Mutating a nanobody against thioredoxin

The target is thioredoxin from Pseudonocardiaceae: MLATLAPAGAAPATGEENIVEVTADNYDSVINSSADKLVIFDFNATWCGPCQQMKPVIEKLAKEGADAGKWTLASVDVDKNGPIADKYGIQYIPTLIPVRNKAELADSRQIGFDTDGGEATLTKYIEDQLAKG

The starting nanobody, numbered sequentially along its chain: QVQLQESGGGLVQAGDSLRLSCTTSGSTFSENTSGWFRQAPGEEREFGASIDSGGSTKYADSVKGRFTISRDNAKNTVYLQMNSLKAEDTAVYYCAALVLIPGSSNSYRTYWGQGTQVTVSS

All structures and binding outcomes here are computational predictions, and none has been measured.

1. What do N106M, Y108D and R109Y do in the binder's CDR3 loop? Prediction: affinity falls sharply. In the starting design, Asn106 hydrogen-bonds to the target's Phe113 backbone and Thr115, Tyr108 rests on target Pro50, and Arg109 lies against target Tyr92. The variant cannot be placed reliably, so the responsible mutation is unclear.

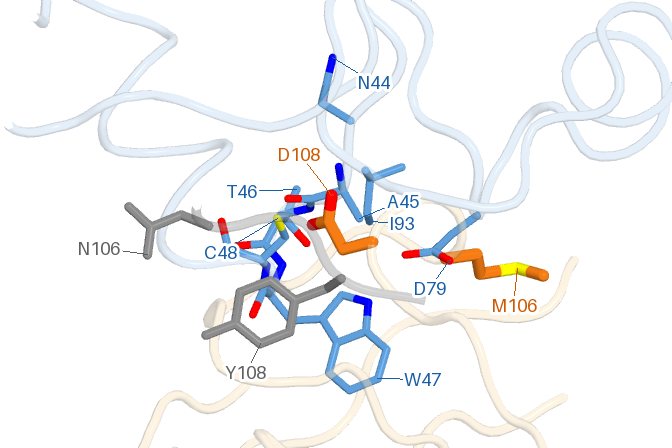
N106M and Y108D laid onto the earlier pose near target Trp47, Cys48 and Ile93, with old side chains gray, new ones orange and target residues blue. In every panel, a dashed line is a polar contact in that particular model; the text counts only contacts that most of the models share.

2. How about S50G in CDR2, together with N106R? Prediction: the pair is computed to be unfavorable. Glycine removes a side chain that touches target Trp47, and arginine is much longer than the hydrogen-bonding Asn106. Either could matter, but the modelled complex is too uncertain to tell.

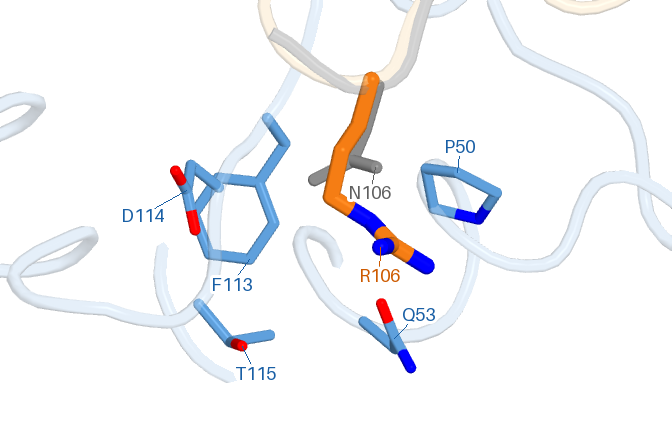
N106R with target Pro50, Phe113, Asp114 and Thr115.

3. Can CDR3 take L98P and R109N? Prediction: affinity drops steeply, and no trustworthy pose emerges. Leu98 supplies a hydrophobic surface for the target's Trp47, Cys48 and Ile93. Proline would shrink that surface and constrain the backbone, while asparagine may lack Arg109's reach along target Tyr92.

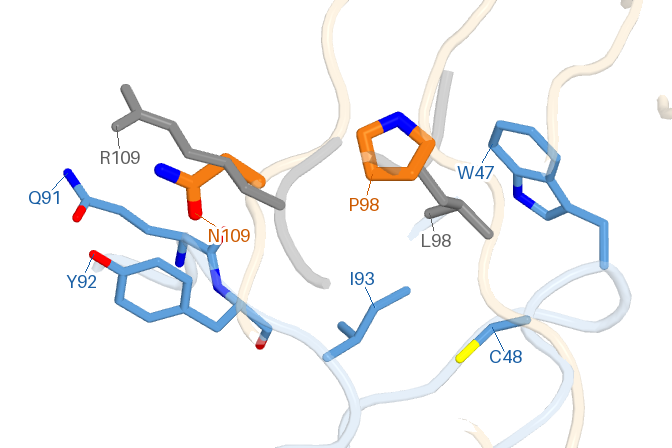
L98P and R109N laid onto the earlier pose, with target Trp47, Cys48, Tyr92 and Ile93.

4. What happens with I101R and S105P, both in CDR3? Prediction: affinity rises greatly, making this the running best. Arg101 keeps isoleucine's contact with target Tyr92 and extends to Ile111, while binder Arg109 picks up target Gln91. Pro105 only grazes the target, and the Ser105 and Asn106 side of the loop loses hydrogen bonding to target Phe113. Longer reach or a stiffer loop may outweigh that loss.

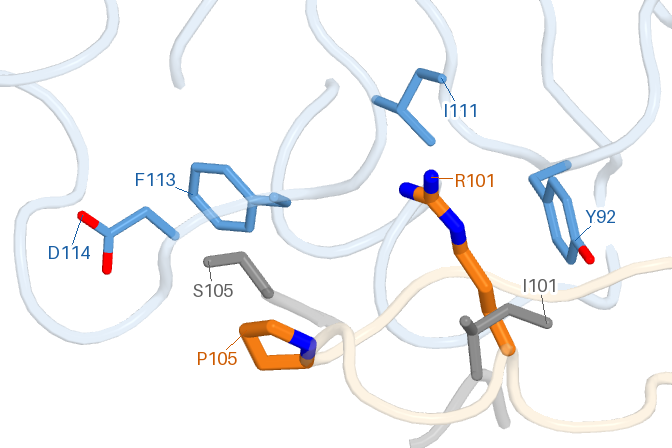
S105P and I101R with target Tyr92, Ile111, Phe113 and Asp114.

5. Where do R101K and the nearby S107A lead? Prediction: the change is computed to be favorable, and both mutations carry forward. Lys101 stays on target Tyr92 but gives up Ile111. Ala107, like the serine, only skims the target. Binder Asn106 regains a hydrogen bond to the target's Phe113 backbone, which may reflect a better-seated loop.

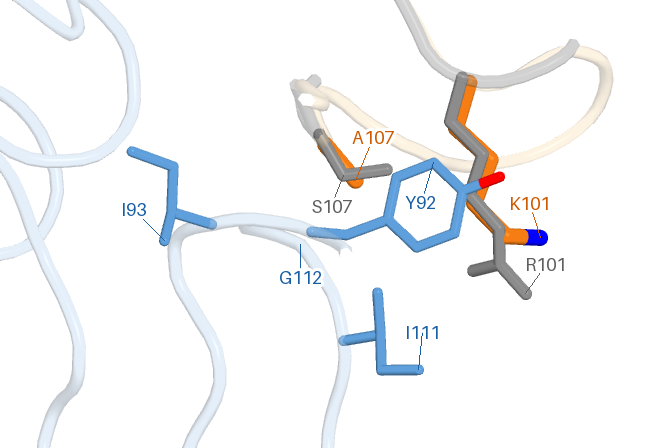
S107A and R101K with target Tyr92, Ile93, Ile111 and Gly112.

6. What about T33V in CDR1, with A96L and T110N in CDR3? Prediction: affinity falls far below the running best. Leu96 still meets target Trp47, and Asn110 now packs there and hydrogen-bonds to target Asp79. However, binder positions 33, 47 and 50 all lose Trp47, and Phe37 loses Asp79. The larger leucine may push the tryptophan out of its pocket.

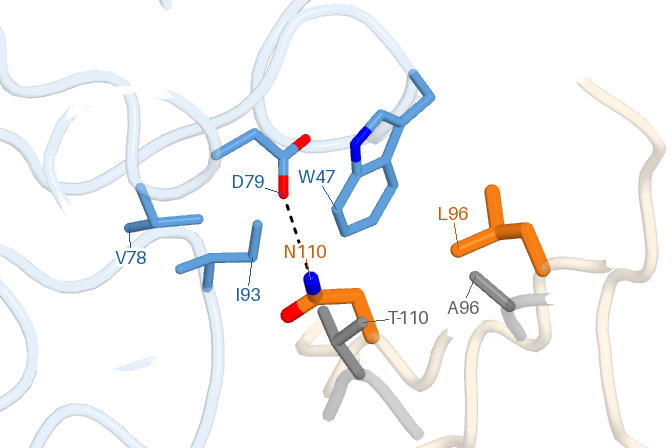
T110N and A96L with target Trp47, Asp79 and Ile93.

7. How does CDR3 respond to L98Q, N106F and R109S? Prediction: affinity falls. Gln98 keeps the target's Trp47 and Cys48, but puts a polar amide against largely nonpolar surfaces. Phe106 trades target Pro50 and a side-chain hydrogen bond for packing along Gly112 to Asp114. Ser109 stays on target Tyr92 and bonds to the Gln91 backbone, yet these new contacts apparently fail to compensate.

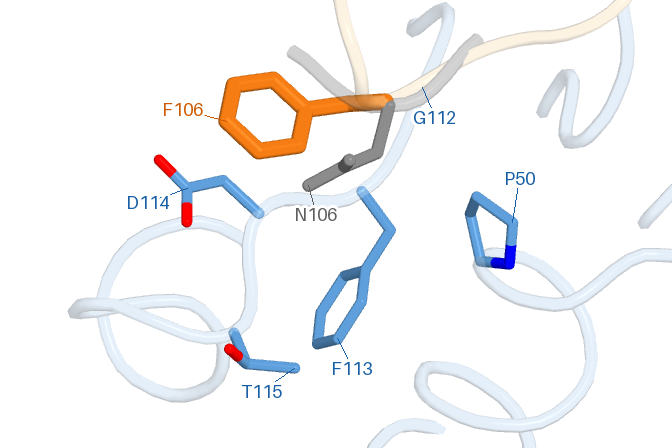
N106F with target Pro50, Gly112, Phe113 and Asp114.

8. What comes of N106P with Y108E? Prediction: affinity is about level, so the running best stays. Pro106 drops asparagine's side-chain hydrogen bond but keeps target Pro50 and the backbone bond to Phe113, and adds Asp114. Glu108 preserves tyrosine's Pro50 packing and backbone bond to target Ile93, adding a bond to the Gly49 backbone. Backbone pairing needs no particular side chain, which may explain the tolerance.

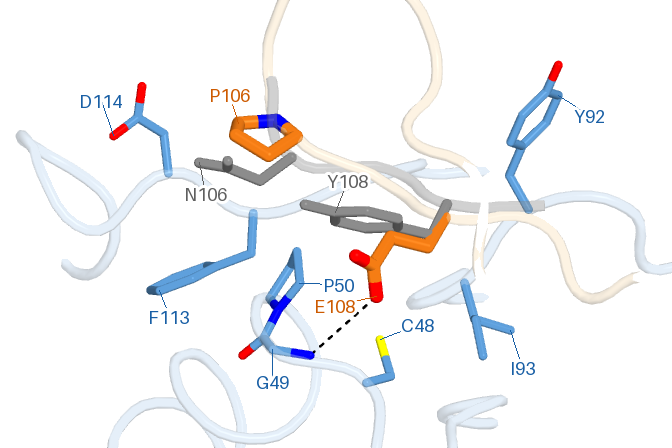
N106P and Y108E with target Gly49, Pro50, Ile93 and Phe113.

9. Does the loop accommodate K101P and A107R? Prediction: the combination is computed to be strongly unfavorable. Proline replaces the flexible chain lying on target Tyr92, and arginine adds bulk where alanine just brushes the target's Tyr92, Ile93, Ile111 and Gly112. Without a dependable pose, crowding is only a guess.

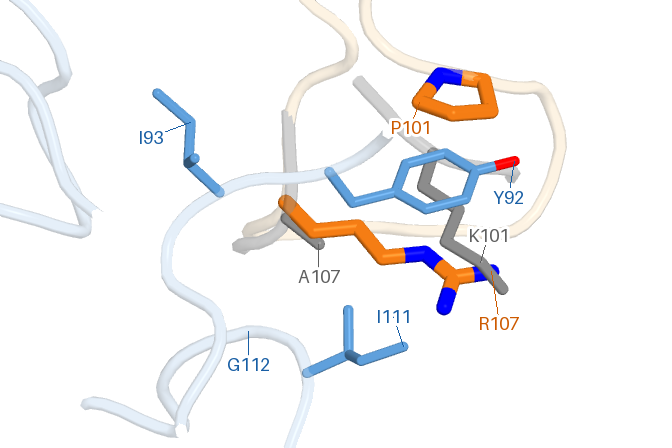
A107R and K101P with target Tyr92, Ile93, Ile111 and Gly112.

10. What if K101R accompanies Y108E? Prediction: affinity is essentially unchanged, and neither mutation is kept. Arg101 holds target Tyr92 and hydrogen-bonds to the Ile111 backbone, while Glu108 again bonds to target Gly49. Binder Asn106 loses a bond to target Phe113, so gains and losses may cancel.

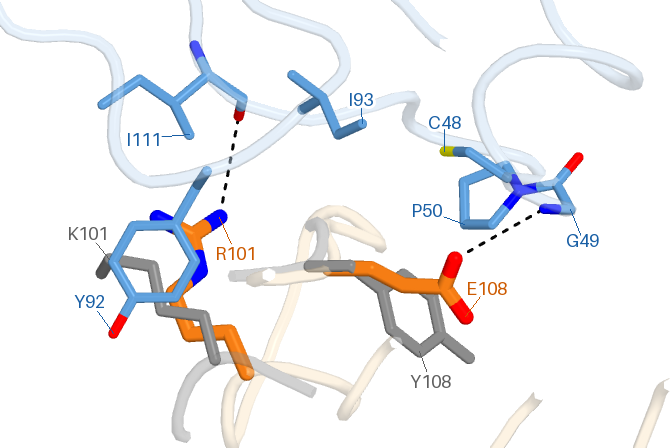
Y108E and K101R with target Gly49, Pro50, Tyr92 and Ile111.

11. How do P105I and A107R fare together? Prediction: a large fall in affinity. Ile105 makes no more of the target's Gly112 and Phe113 than proline does. Arg107 packs against target Tyr92 and Ile111 and bonds to the Ile111 backbone, so the contacts do not explain the loss. Still, both variants with Arg107 do badly, hinting that this position prefers something small.

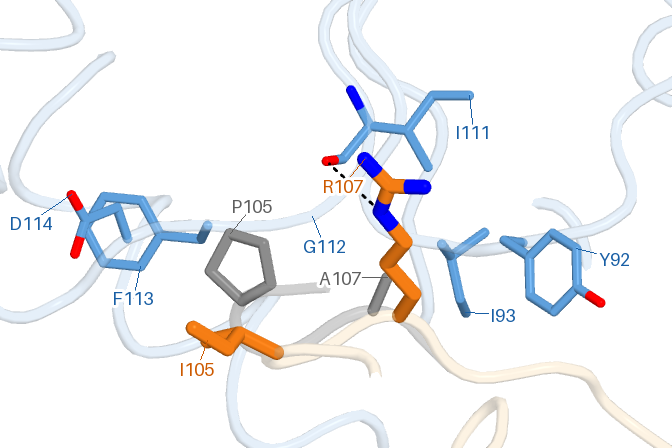
A107R and P105I with target Tyr92, Ile111, Gly112 and Phe113.

12. What is the effect of G35H in CDR1 plus R109Y? Prediction: affinity falls heavily, and the binder's placement becomes uncertain. Gly35 sits at the edge of target Trp47, where a histidine ring may not fit. Tyrosine also replaces the flexible, charged Arg109 that lies along the target's Gln91 and Tyr92.

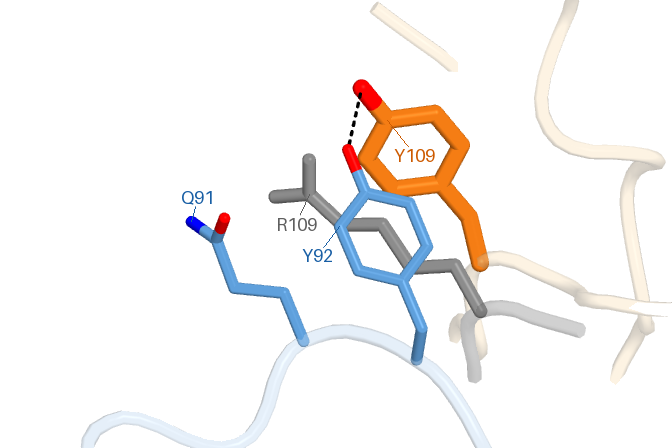
R109Y with target Gln91 and Tyr92.

13. What follows from G35V, L98I and Y108W? Prediction: the set is computed to be very unfavorable. Trp108 spreads over target Trp47 through Pro50, and binder Glu44 gains a salt bridge to target Lys80. But neither Val35 nor Ile98 holds a stable contact, and the binder's Thr33 and Phe47 lose Trp47. The branched replacements or the larger ring may distort the pocket.

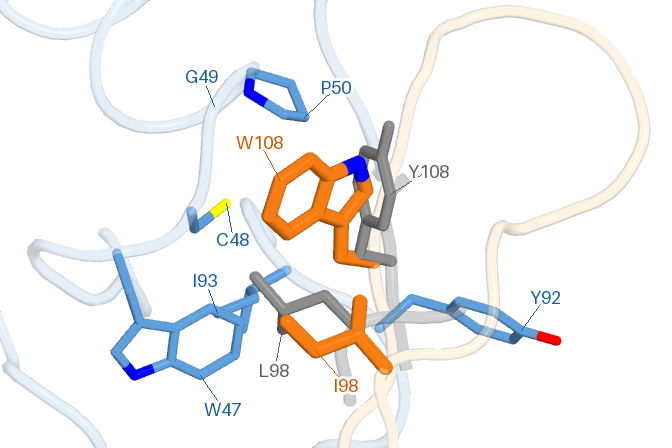
Y108W and L98I with target Trp47, Cys48, Gly49 and Pro50.

14. What do L100P, P105F and Y108E bring to CDR3? Prediction: affinity rises, and all three enter the running best. Where Pro105 made only a glancing contact, Phe105 covers target Gln110 through Asp114, plus Thr121. Position 100 has no lasting contact before or after, Glu108 retains target Pro50 and Ile93, and binder Asn106 loses a bond to target Phe113. The broad aromatic packing is the likeliest cause, though no variant isolates it.

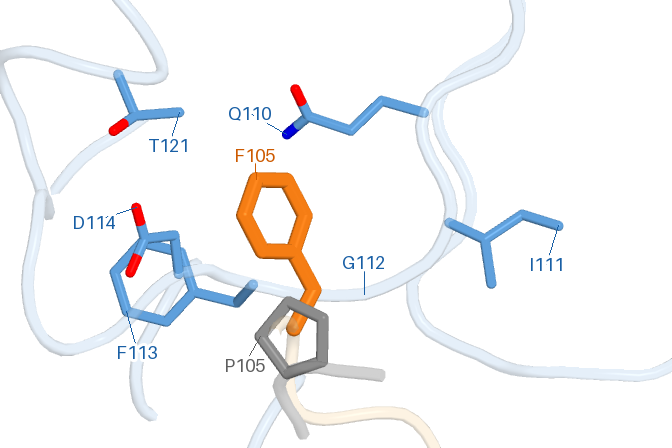
P105F with target Gln110, Ile111, Gly112, Phe113, Asp114 and Thr121.

15. How do the aromatic mutations L98W and N106F perform? Prediction: affinity falls a long way. Trp98 keeps target Trp47 but loses Cys48 and Ile93. Binder Thr33 and Ser50 also leave Trp47, and Lys58 loses its bond to the target's Thr46 backbone, suggesting an overfilled pocket. Phe106 gives up target Pro50 and the Thr115 hydrogen bond to lie along Gly112 to Asp114.

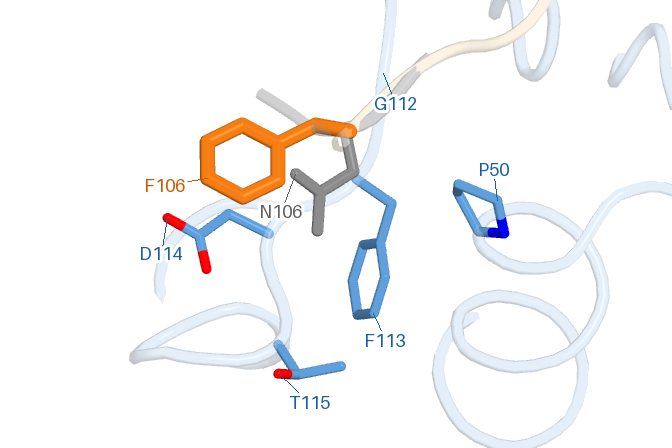
N106F with target Pro50, Phe113, Asp114 and Thr115.

16. And G35T with N106K? Prediction: the pair is computed to be strongly unfavorable. Lys106 forms a salt bridge with target Asp114 but abandons Pro50 and Thr115. Thr35 presses on target Trp47, while the binder's Phe47 and Ser50 lose it and Lys58 loses target Thr46. Added bulk at position 35 again seems to unseat the tryptophan.

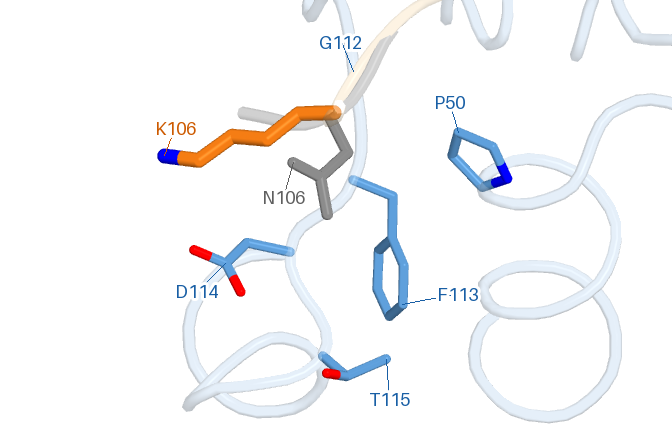
N106K with target Pro50, Phe113, Asp114 and Thr115.

The best design overall is variant 14, which carries L100P, I101K, S105F, S107A and Y108E. Its interface is confidently modelled, and its predicted affinity is far above that of the start.

Final sequence: QVQLQESGGGLVQAGDSLRLSCTTSGSTFSENTSGWFRQAPGEEREFGASIDSGGSTKYADSVKGRFTISRDNAKNTVYLQMNSLKAEDTAVYYCAALVPKPGSFNAERTYWGQGTQVTVSS

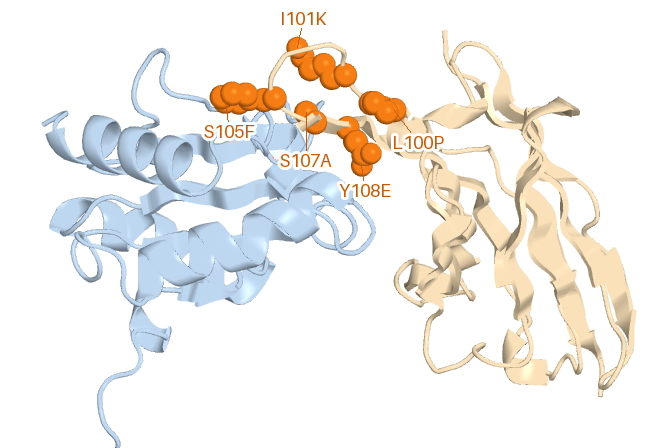
The whole final complex, with the target pale blue, the binder pale orange and side chains that differ from the start as orange spheres.

What does this target want? Since mutations always come in groups, each preference is an inference. The predictions favor an undisturbed pocket for target Trp47, built from the binder's Thr33, Phe37, Phe47, Ser50, Ala96 and Leu98, with Gly35 leaving room and Lys58 bonding to target Thr46.

Along CDR3, they favor long, basic side chains at 101 and 109 against target Tyr92, phenylalanine at 105 over target Gln110 to Asp114, and a small residue at 107. Position 106 suits a compact residue, asparagine or proline, and 108 accepts tyrosine or glutamate. Both pack on target Pro50 and pair their backbones with the target's Phe113 and Ile93, respectively.

The predictions argue against enlarging positions 35, 96, 106 or 107 and against replacing Leu98 or Arg109. In these models, a new salt bridge or hydrogen bond does not make up for loosening the grip on Trp47.